The target is an XRE family transcriptional regulator.

Target sequence: MTYIDPVKWQEAQQAIRQQMLAQPRGYQARLAEKLGRTPGFVHQLAKGLVPIPVEHLDTILESLGLEYDVTIRPKTSSPESQI

Starting antibody Fv, numbered sequentially along each chain: VH: EVQLVQSGAEVKEPGSSVKVSCKASGGTSSYYHISWVRQAPGQGLEWMGVIDALLGITNYAQKFQGRVTITADESTTTVYMELSSLRSDDTALYYCARLRTTLNPNVPIYRRFDPWGQGTLVTVSS VL: AIRMTQSPSSLSASVGDRVTITCRASQSIGSSLNWYQQKPGKAPKVLIYGASRLQSGVPSRFSGSGSGTDFTLTISRLQPEDFATYYCQQAGSPPHSFGGGTKVEIK

This is the structural model for those sequences.
Amino acid sequence: MTYIDPVKWQEAQQAIRQQMLAQPRGYQARLAEKLGRTPGFVHQLAKGLVPIPVEHLDTILESLGLEYDVTIRPKTSSPESQI
Amino acid sequence: EVQLVQSGAEVKEPGSSVKVSCKASGGTSSYYHISWVRQAPGQGLEWMGVIDALLGITNYAQKFQGRVTITADESTTTVYMELSSLRSDDTALYYCARLRTTLNPNVPIYRRFDPWGQGTLVTVSS
Amino acid sequence: AIRMTQSPSSLSASVGDRVTITCRASQSIGSSLNWYQQKPGKAPKVLIYGASRLQSGVPSRFSGSGSGTDFTLTISRLQPEDFATYYCQQAGSPPHSFGGGTKVEIK
Repeated sequence: MTYIDPVKWQEAQQAIRQQMLAQPRGYQARLAEKLGRTPGFVHQLAKGLVPIPVEHLDTILESLGLEYDVTIRPKTSSPESQI
Repeated sequence: EVQLVQSGAEVKEPGSSVKVSCKASGGTSSYYHISWVRQAPGQGLEWMGVIDALLGITNYAQKFQGRVTITADESTTTVYMELSSLRSDDTALYYCARLRTTLNPNVPIYRRFDPWGQGTLVTVSS
Repeated sequence: AIRMTQSPSSLSASVGDRVTITCRASQSIGSSLNWYQQKPGKAPKVLIYGASRLQSGVPSRFSGSGSGTDFTLTISRLQPEDFATYYCQQAGSPPHSFGGGTKVEIK
């Protein structure tokens, strides 16, 4: 069974939001169109007022050109093997 | 892995336009973030602009604003750079390159051009 | 736009030498600096990104250091295949301007 630390996921979401906020003018409006959502919804995502929906995560990462990897580890791994 | 293959060399007359293609392979998102850089004979690298092809957003260097247009075709995974009103000092090797961004939650954002296309020589005859 | 000043513009060195190339930004760019190698007739390739991070597949004799405005590329043991022109680039925000280049010649 894979465990994802809730704290690490929150840190990852914050990093994604920081990248969204750093984008050029028009990014949020164009992302909203791509997601089939309102600009207000995307603004709330970027500001951290709502969580990033799982169904939108891949599109958001792709819009940012992000390479982000999730490491799956055995349940019994030691701390040094978690790298 | 992502590869970028550009269209062939072109010879153009002053005042005309050139449209260079950059075909991406190696994944569905391989063309989403493409930059254009040129290099005049014996000179350094000059950044021209970038496209976010997923969202249709472009950013151009001031020097080329009004003369350069970068577009993308999703069906062929191809990005195009068009330069209009050509003059002799536009003679250069034109490269496309993927803007690659790496994010780690505890470190700064890192951007670099990787990979590059092979280059397209555009000669504007005088 | 952020101006990138590279020095020297060219240098000659022997195989085995330690080579140092510097790059200065007109304003702070943090660690958002890349180094590229370009051989004649070839596209550039990235060596170092984020000032000090080694691109996969690049030999460990290449290293980068610096932050803010002053940056250095070092080749610890120059090899014959390292004859090339090297460019720094700021990659924080567009325009992603390049330095003027440093041509490294092997004696």

All structures and binding effects described here are computed predictions, and none has been measured.

## Heavy H33D/L55F/T101K/P105N

In CDR-H1, heavy H33 hydrogen-bonds to the backbone of target E62, S63 and G65. In CDR-H2, heavy L55 rests on the target helix carrying Y27, R30, L31 and K34. In CDR-H3, heavy T101 lies against target L66 and pairs backbones with E67, while heavy P105 touches target E11, A12 and Y68. How does H33D/L55F/T101K/P105N fare against the starting sequence?

Prediction: It fares worse.

The mutant has no reliable pose, and with four contact residues changed together, no single replacement can be blamed. The starting sequence remains the parent sequence, the one each mutant is built on and compared with.

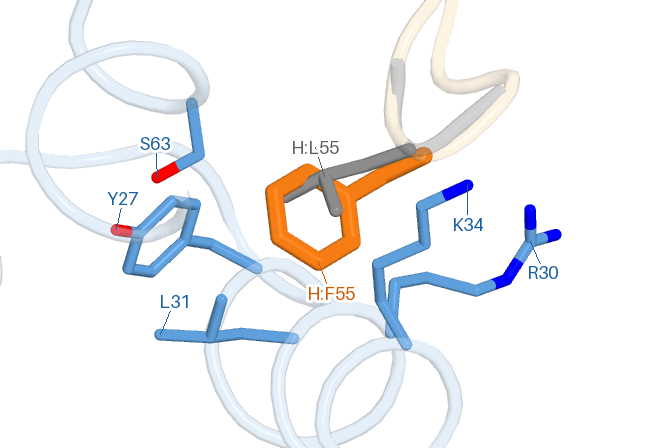
Heavy L55F, laid onto the earlier pose, beside target Y27, R30, L31 and K34, with the old side chain gray, the new one orange and target residues blue. Only one of the repeated predictions is pictured each time, with dashes for its possible hydrogen bonds; the text counts only contacts that most of the models share.

## Heavy T101I

Heavy T101 sits against target L66, its backbone bonded to target E67. How would binding shift with T101I?

Prediction: It would likely weaken.

No convincing pose emerges. Isoleucine keeps threonine's branched shape but gives up the hydroxyl, so a purely greasy side chain may be a poor match here. The parent sequence stays.

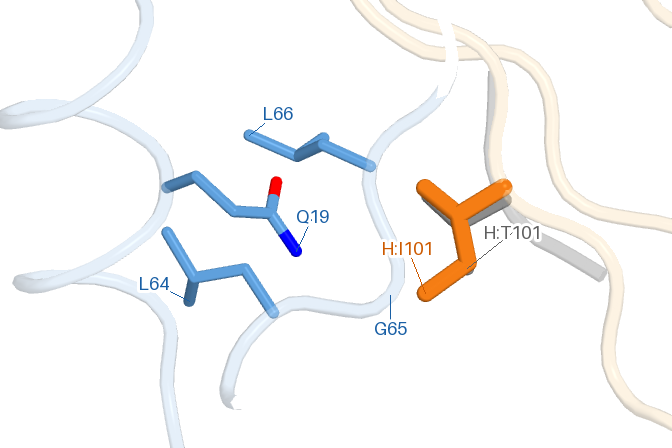
Heavy T101I near target Q19, L64, G65 and L66.

## Heavy L54F/T101R/N104T/V107G

Heavy L54, in CDR-H2, touches target K34, E62 and S63, and heavy T101 meets target L66 and E67. Heavy N104 and V107, in CDR-H3, make no lasting contact. Does L54F/T101R/N104T/V107G tend to improve or spoil binding?

Prediction: It tends to improve it.

Heavy F54 spreads across target Y27, R30, L31, K34 and S63, and its backbone hydrogen-bonds to R30. Heavy R101 keeps threonine's contacts and adds hydrogen bonds to target Q19 and the L64 backbone. Heavy T104 touches target D69, while heavy G107 stays clear. Heavy H33 loses some backbone bonds.

The broad ring and the long hydrogen-bond donor are plausible contributors, though this mutant cannot separate them. All four replacements enter the parent sequence.

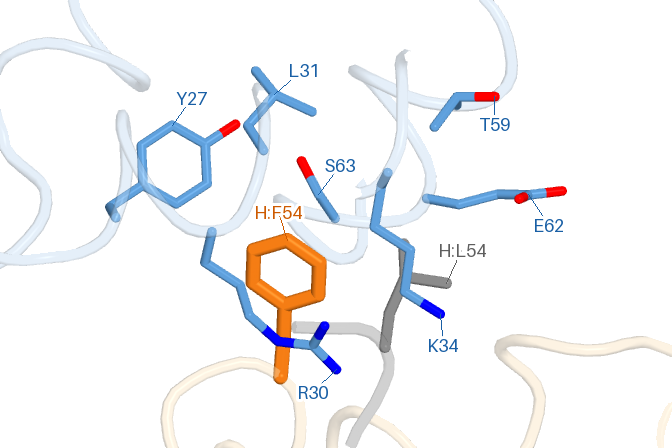
Heavy L54F among target Y27, R30, L31, K34 and S63.

## Heavy R101Y

Heavy R101 reaches target Q19 and the L64 backbone while lying along L66. Is R101Y likely to improve, impair or maintain binding?

Prediction: It likely impairs binding, by a large margin.

The mutant finds no dependable pose. A stiff ring with one hydroxyl probably cannot reproduce the bonds of arginine's flexible, charged side chain. Arginine stays.

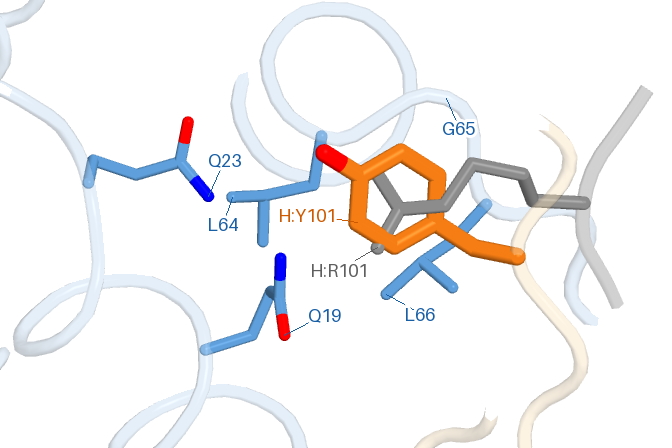
Heavy R101Y near target Q19, Q23, L64 and L66.

## Heavy I109Q

Heavy I109, in CDR-H3, leans on target Q19 and L66. Could I109Q give the antibody a tighter hold?

Prediction: Yes, a tighter hold.

Glutamine makes no steady contact, and a salt bridge between heavy R98 and target E67 also disappears, so the contacts do not explain the gain. Perhaps the loop settles better without isoleucine against the target. I109Q joins the parent sequence.

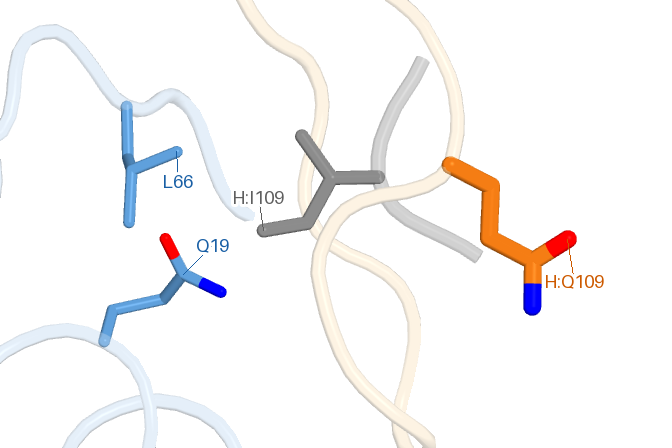
Heavy I109Q with target Q19 and L66.

## Heavy N106D

Heavy N106 lies in CDR-H3 without a stable target contact. Should N106D bind worse than the parent sequence?

Prediction: No, about the same.

Aspartate also stays off the target, so its charge seems to have nothing to act on. The parent sequence keeps asparagine.

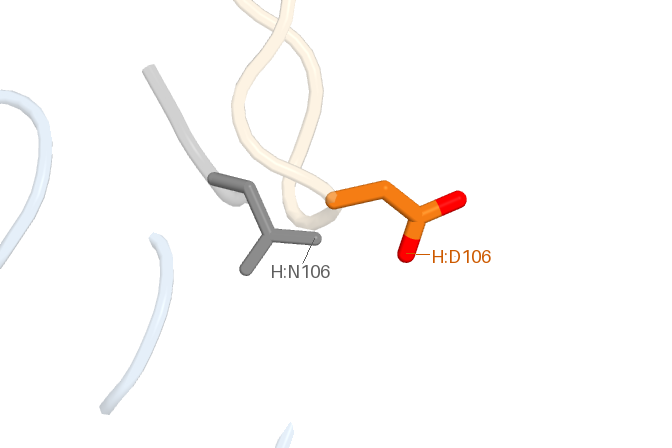
Heavy N106D, with the old binder laid onto the new pose and no target residue close enough to draw.

## Heavy T102I

Heavy T102, in CDR-H3, only grazes target E67. How does T102I compare with the parent sequence?

Prediction: It fares better.

Isoleucine now rests against target E67, probably because its larger hydrocarbon surface covers the glutamate's carbon stem. Elsewhere, target E62 gains a salt bridge from heavy R98 and a backbone hydrogen bond from heavy H33, suggesting that the wider interface seats better too. T102I is carried forward.

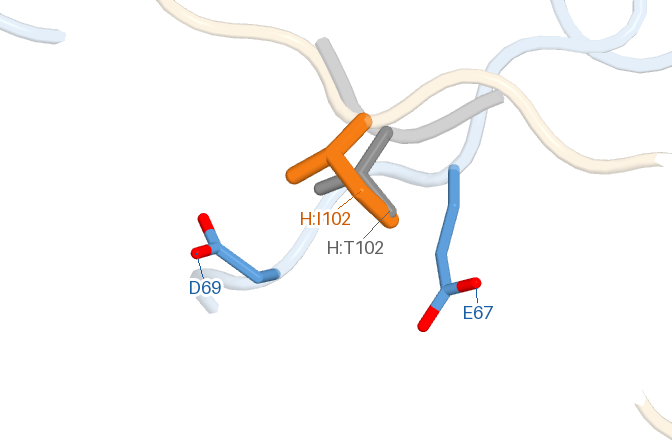
Heavy T102I beside target E67 and D69.

## Heavy Y32S/H33L/N106S/R112Y

Heavy Y32, in CDR-H1, covers target E62 and S63, and heavy H33 bonds to the backbone of target E62, S63 and G65. Heavy N106 is free, while heavy R112 in CDR-H3 forms a salt bridge with target E67. What would Y32S/H33L/N106S/R112Y do to binding?

Prediction: It would likely weaken sharply.

The pose moves. Heavy L33 just brushes target G65, and the other new residues make no lasting contact. Leucine's side chain cannot hydrogen-bond and tyrosine lacks a positive charge, so several losses probably add up. New contacts from heavy Y31 to target K34 and E62 do not compensate, and the mutant is dropped.

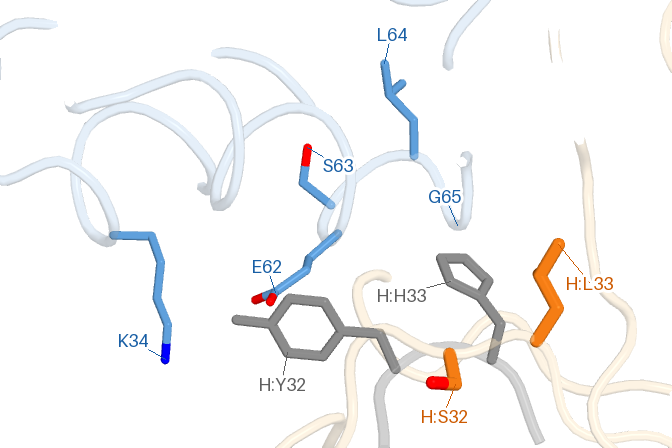
Heavy H33L and Y32S near target E62, S63, L64 and G65.

## Heavy S30P/F54L/N106W/Q109N

Heavy S30, in CDR-H1, skims target E62, and heavy F54 covers target Y27, R30, L31, K34 and S63. Heavy N106 and Q109 have no steady partners. Does S30P/F54L/N106W/Q109N tend to help or harm binding?

Prediction: It tends to harm it severely.

No trustworthy pose is found. Losing the phenylalanine ring is a natural suspect, although proline could also distort CDR-H1, and the effects cannot be separated here. The parent sequence is unchanged.

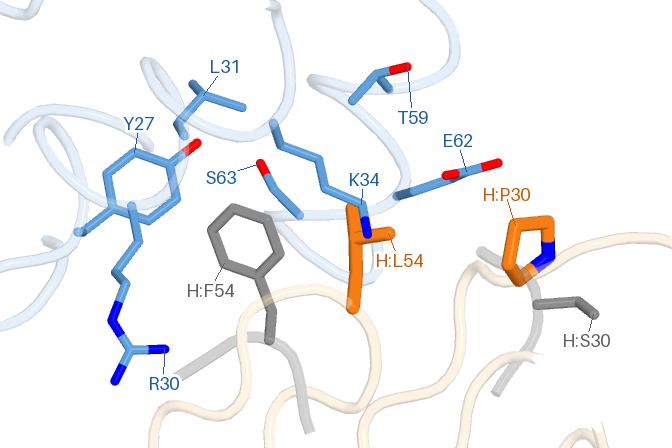
Heavy F54L and S30P near target Y27, R30, L31, K34 and E62.

## Heavy Q109I

Heavy Q109 has no regular contact with the target. Is restoring isoleucine with Q109I likely to improve, impair or maintain binding?

Prediction: It likely impairs binding.

Isoleucine touches target Q19 again, but the pose shifts. Heavy L103 gains contacts, while heavy H33 and R98 lose their bonds to target E62. Both comparisons favor glutamine over isoleucine, which suggests that this extra contact comes at the expense of the overall fit. Glutamine stays.

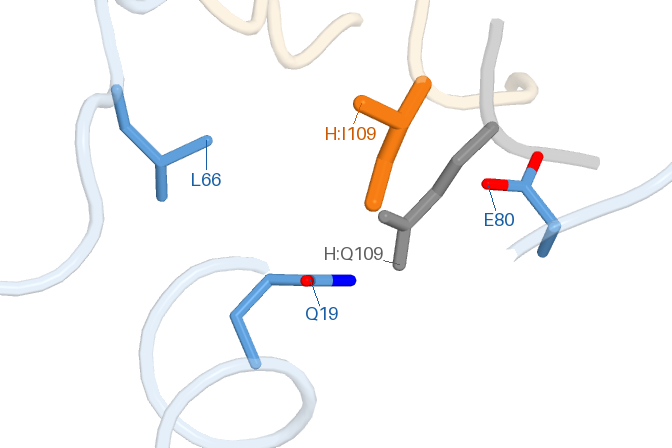
Heavy Q109I with target Q19, L66 and E80.

## Heavy N106S

Heavy N106 still has no consistent partner on the target. Could the smaller serine of N106S tighten the hold?

Prediction: No, the hold stays similar.

Serine makes no steady contact either. Together with the aspartate result, this suggests that small polar residues are interchangeable here. The replacement is not kept.

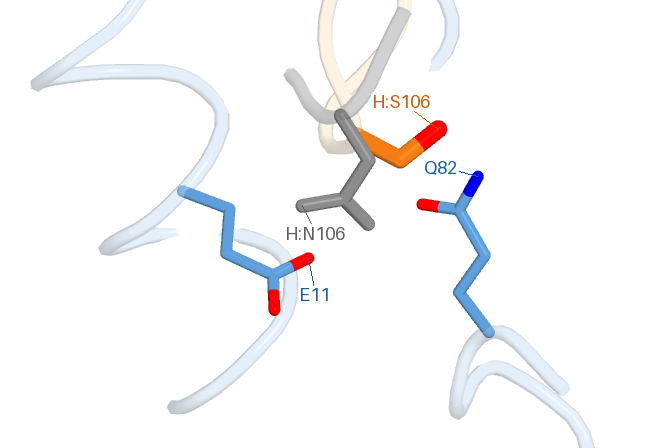
Heavy N106S with target E11 and Q82.

## Light G30S

Light G30, in CDR-L1, does not engage the target. Should we expect G30S to bind worse than the parent sequence?

Prediction: No, about the same.

Serine appears too distant for its hydroxyl to find a target partner. The parent sequence retains glycine.

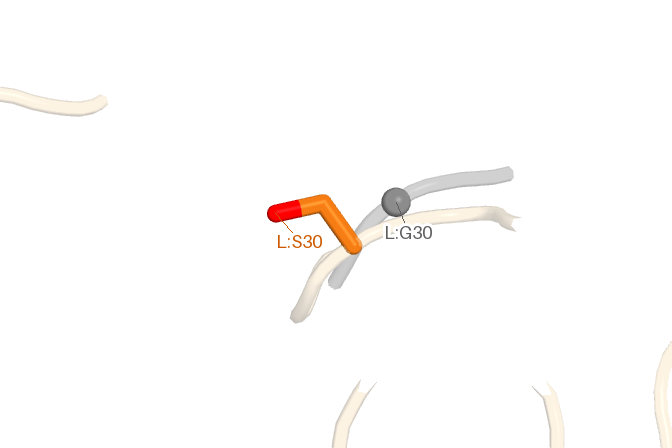
Light G30S, with no target residue close enough to draw.

## Light G92Y

Light G92, in CDR-L3, also lacks a lasting target contact. How does the much bulkier G92Y fare?

Prediction: It fares about equally.

Even tyrosine does not engage the target, which probably explains the indifference. Heavy P105 picks up a contact with target Y68, to no clear benefit. The mutant is set aside.

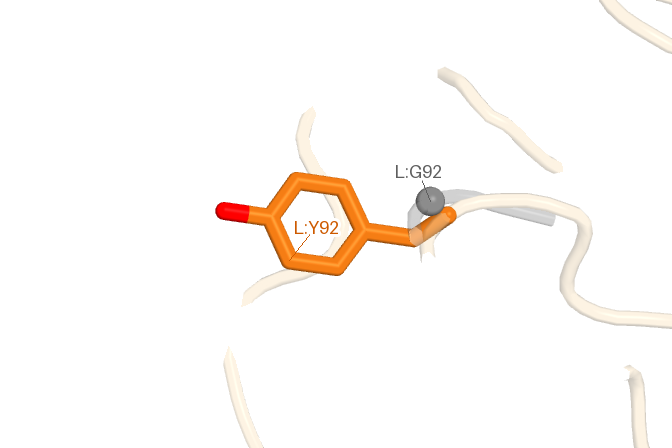
Light G92Y, with no target residue within drawing range.

## Heavy Y32F/L55E/N106G/Q109D

Heavy Y32 lies on target E62 and S63, and heavy L55 on target P24 and Y27. Heavy N106 and Q109 remain unengaged. How would binding shift with Y32F/L55E/N106G/Q109D?

Prediction: It would likely weaken a great deal.

Heavy F32 and E55 preserve the old packing, and E55 adds a salt bridge to target R30. Heavy G106 and D109 make no steady contact. However, target R30 loses its salt bridge with heavy E74 and its hydrogen bond to the heavy F54 backbone, and F54 slips off target K34.

The new glutamate may simply compete for an arginine that already has partners, though any of the four replacements could contribute. None is kept.

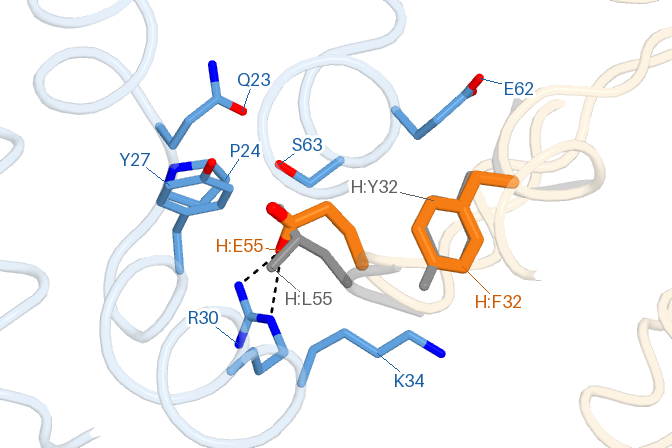
Heavy L55E and Y32F near target P24, Y27, R30, E62 and S63.

## Heavy R101T

Heavy R101 hydrogen-bonds to target Q19 and the L64 backbone, touches L66, and pairs backbones with G65 and E67. Does going back to threonine with R101T tend to improve or spoil binding?

Prediction: It tends to spoil it badly.

Threonine retains only the contact with target L66 and the backbone bond to E67. The pose shifts, and heavy F54 leaves target Y27. This single replacement isolates arginine's value: its reach to target Q19 and L64 probably anchors the antibody in a way that threonine, isoleucine and tyrosine cannot. Arginine stays.

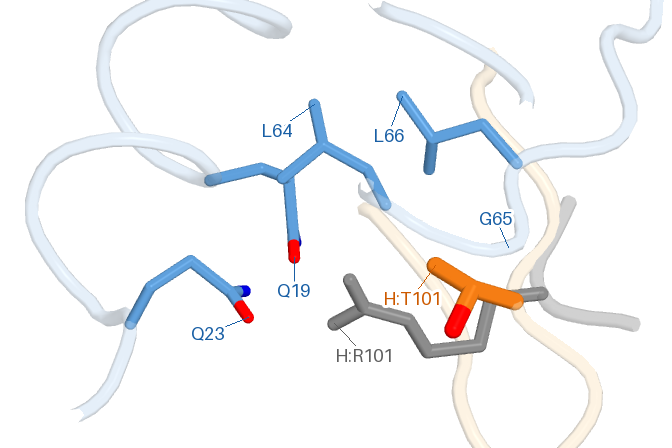
Heavy R101T near target Q19, L64, G65 and L66.

## Heavy Y32S

The ring of heavy Y32 rests on target E62 and S63. Is Y32S alone likely to improve, impair or maintain binding?

Prediction: It likely impairs binding.

Serine hydrogen-bonds to target E62 through both side chain and backbone. Yet the ring's packing is gone, and heavy S29, H33 and R98 all lose interactions with target E62. The new bonds seem a poor trade for that network, so tyrosine stays.

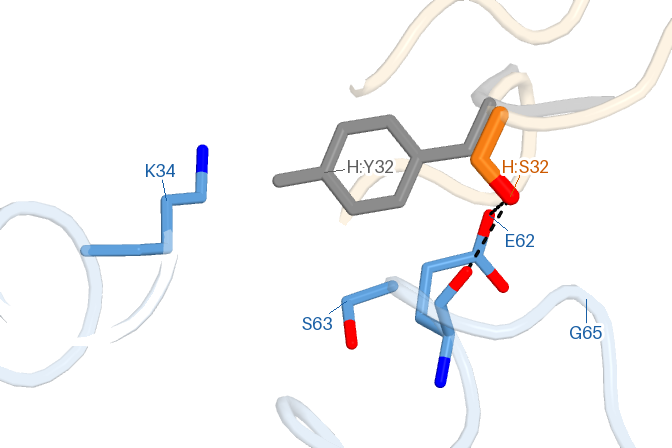
Heavy Y32S beside target K34, E62, S63 and G65.

## Heavy F54L

Heavy F54 spans target Y27, R30, L31, K34 and S63. Could F54L by itself give a tighter hold?

Prediction: No, a much looser hold.

The mutant has no credible pose. Leucine was compatible with a pose in the starting sequence, so the present arrangement seems to depend on the ring's broader surface. This replacement could be enough to explain the S30P/F54L/N106W/Q109N result. Phenylalanine stays.

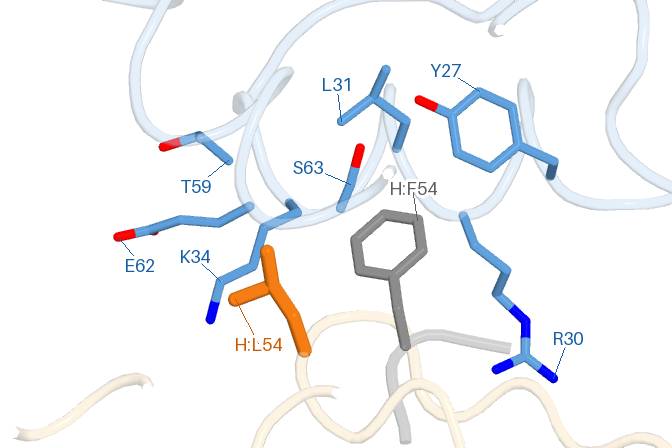
Heavy F54L among target Y27, R30, L31, K34 and S63.

## What this target wants

The best design carries heavy L54F/T101R/T102I/N104T/V107G/I109Q. It is predicted to bind far better than the starting antibody, with moderate confidence in the modelled interface.

Final sequence: VH: EVQLVQSGAEVKEPGSSVKVSCKASGGTSSYYHISWVRQAPGQGLEWMGVIDAFLGITNYAQKFQGRVTITADESTTTVYMELSSLRSDDTALYYCARLRRILTPNGPQYRRFDPWGQGTLVTVSS VL: AIRMTQSPSSLSASVGDRVTITCRASQSIGSSLNWYQQKPGKAPKVLIYGASRLQSGVPSRFSGSGSGTDFTLTISRLQPEDFATYYCQQAGSPPHSFGGGTKVEIK

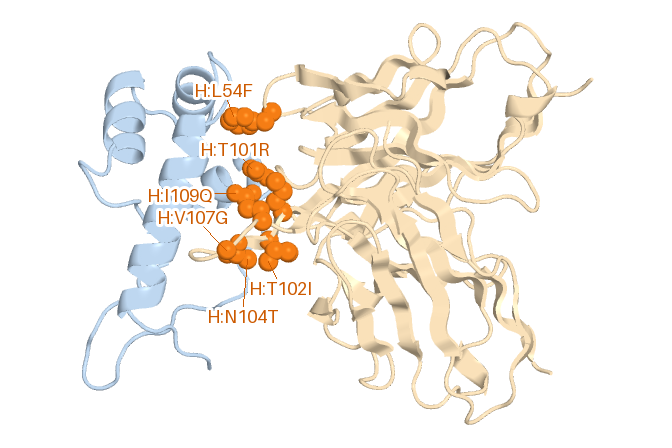
The final complex, with the target pale blue, the binder pale orange and side chains that differ from the start as orange spheres.

The predictions favor an interface carried by the heavy chain, with two main anchors. One is an aromatic ring at heavy 54, lying between the target helix from Y27 to K34 and target S63. The other is arginine at heavy 101, reaching target Q19 and the L64 backbone while its own backbone pairs with the target's G65–E67 loop.

Around these, the models prefer isoleucine at heavy 102 against target E67, and a ring over serine at heavy 32, against target E62 and S63. Heavy H33 supplies hydrogen bonds to the target backbone. Heavy R98 and R112 pair with target E62 and E67, and framework heavy E74 with target R30 and K34, though none of these four is tested alone. Heavy 109 does better as a free glutamine than as a contacting isoleucine.

The predictions argue against shrinking the rings at heavy 32 and 54, replacing heavy R101, or adding a contact that displaces existing ones. The single replacements at heavy 106, light 30 and light 92 offer no expected gain, and heavy N104T and V107G have no demonstrated benefit of their own.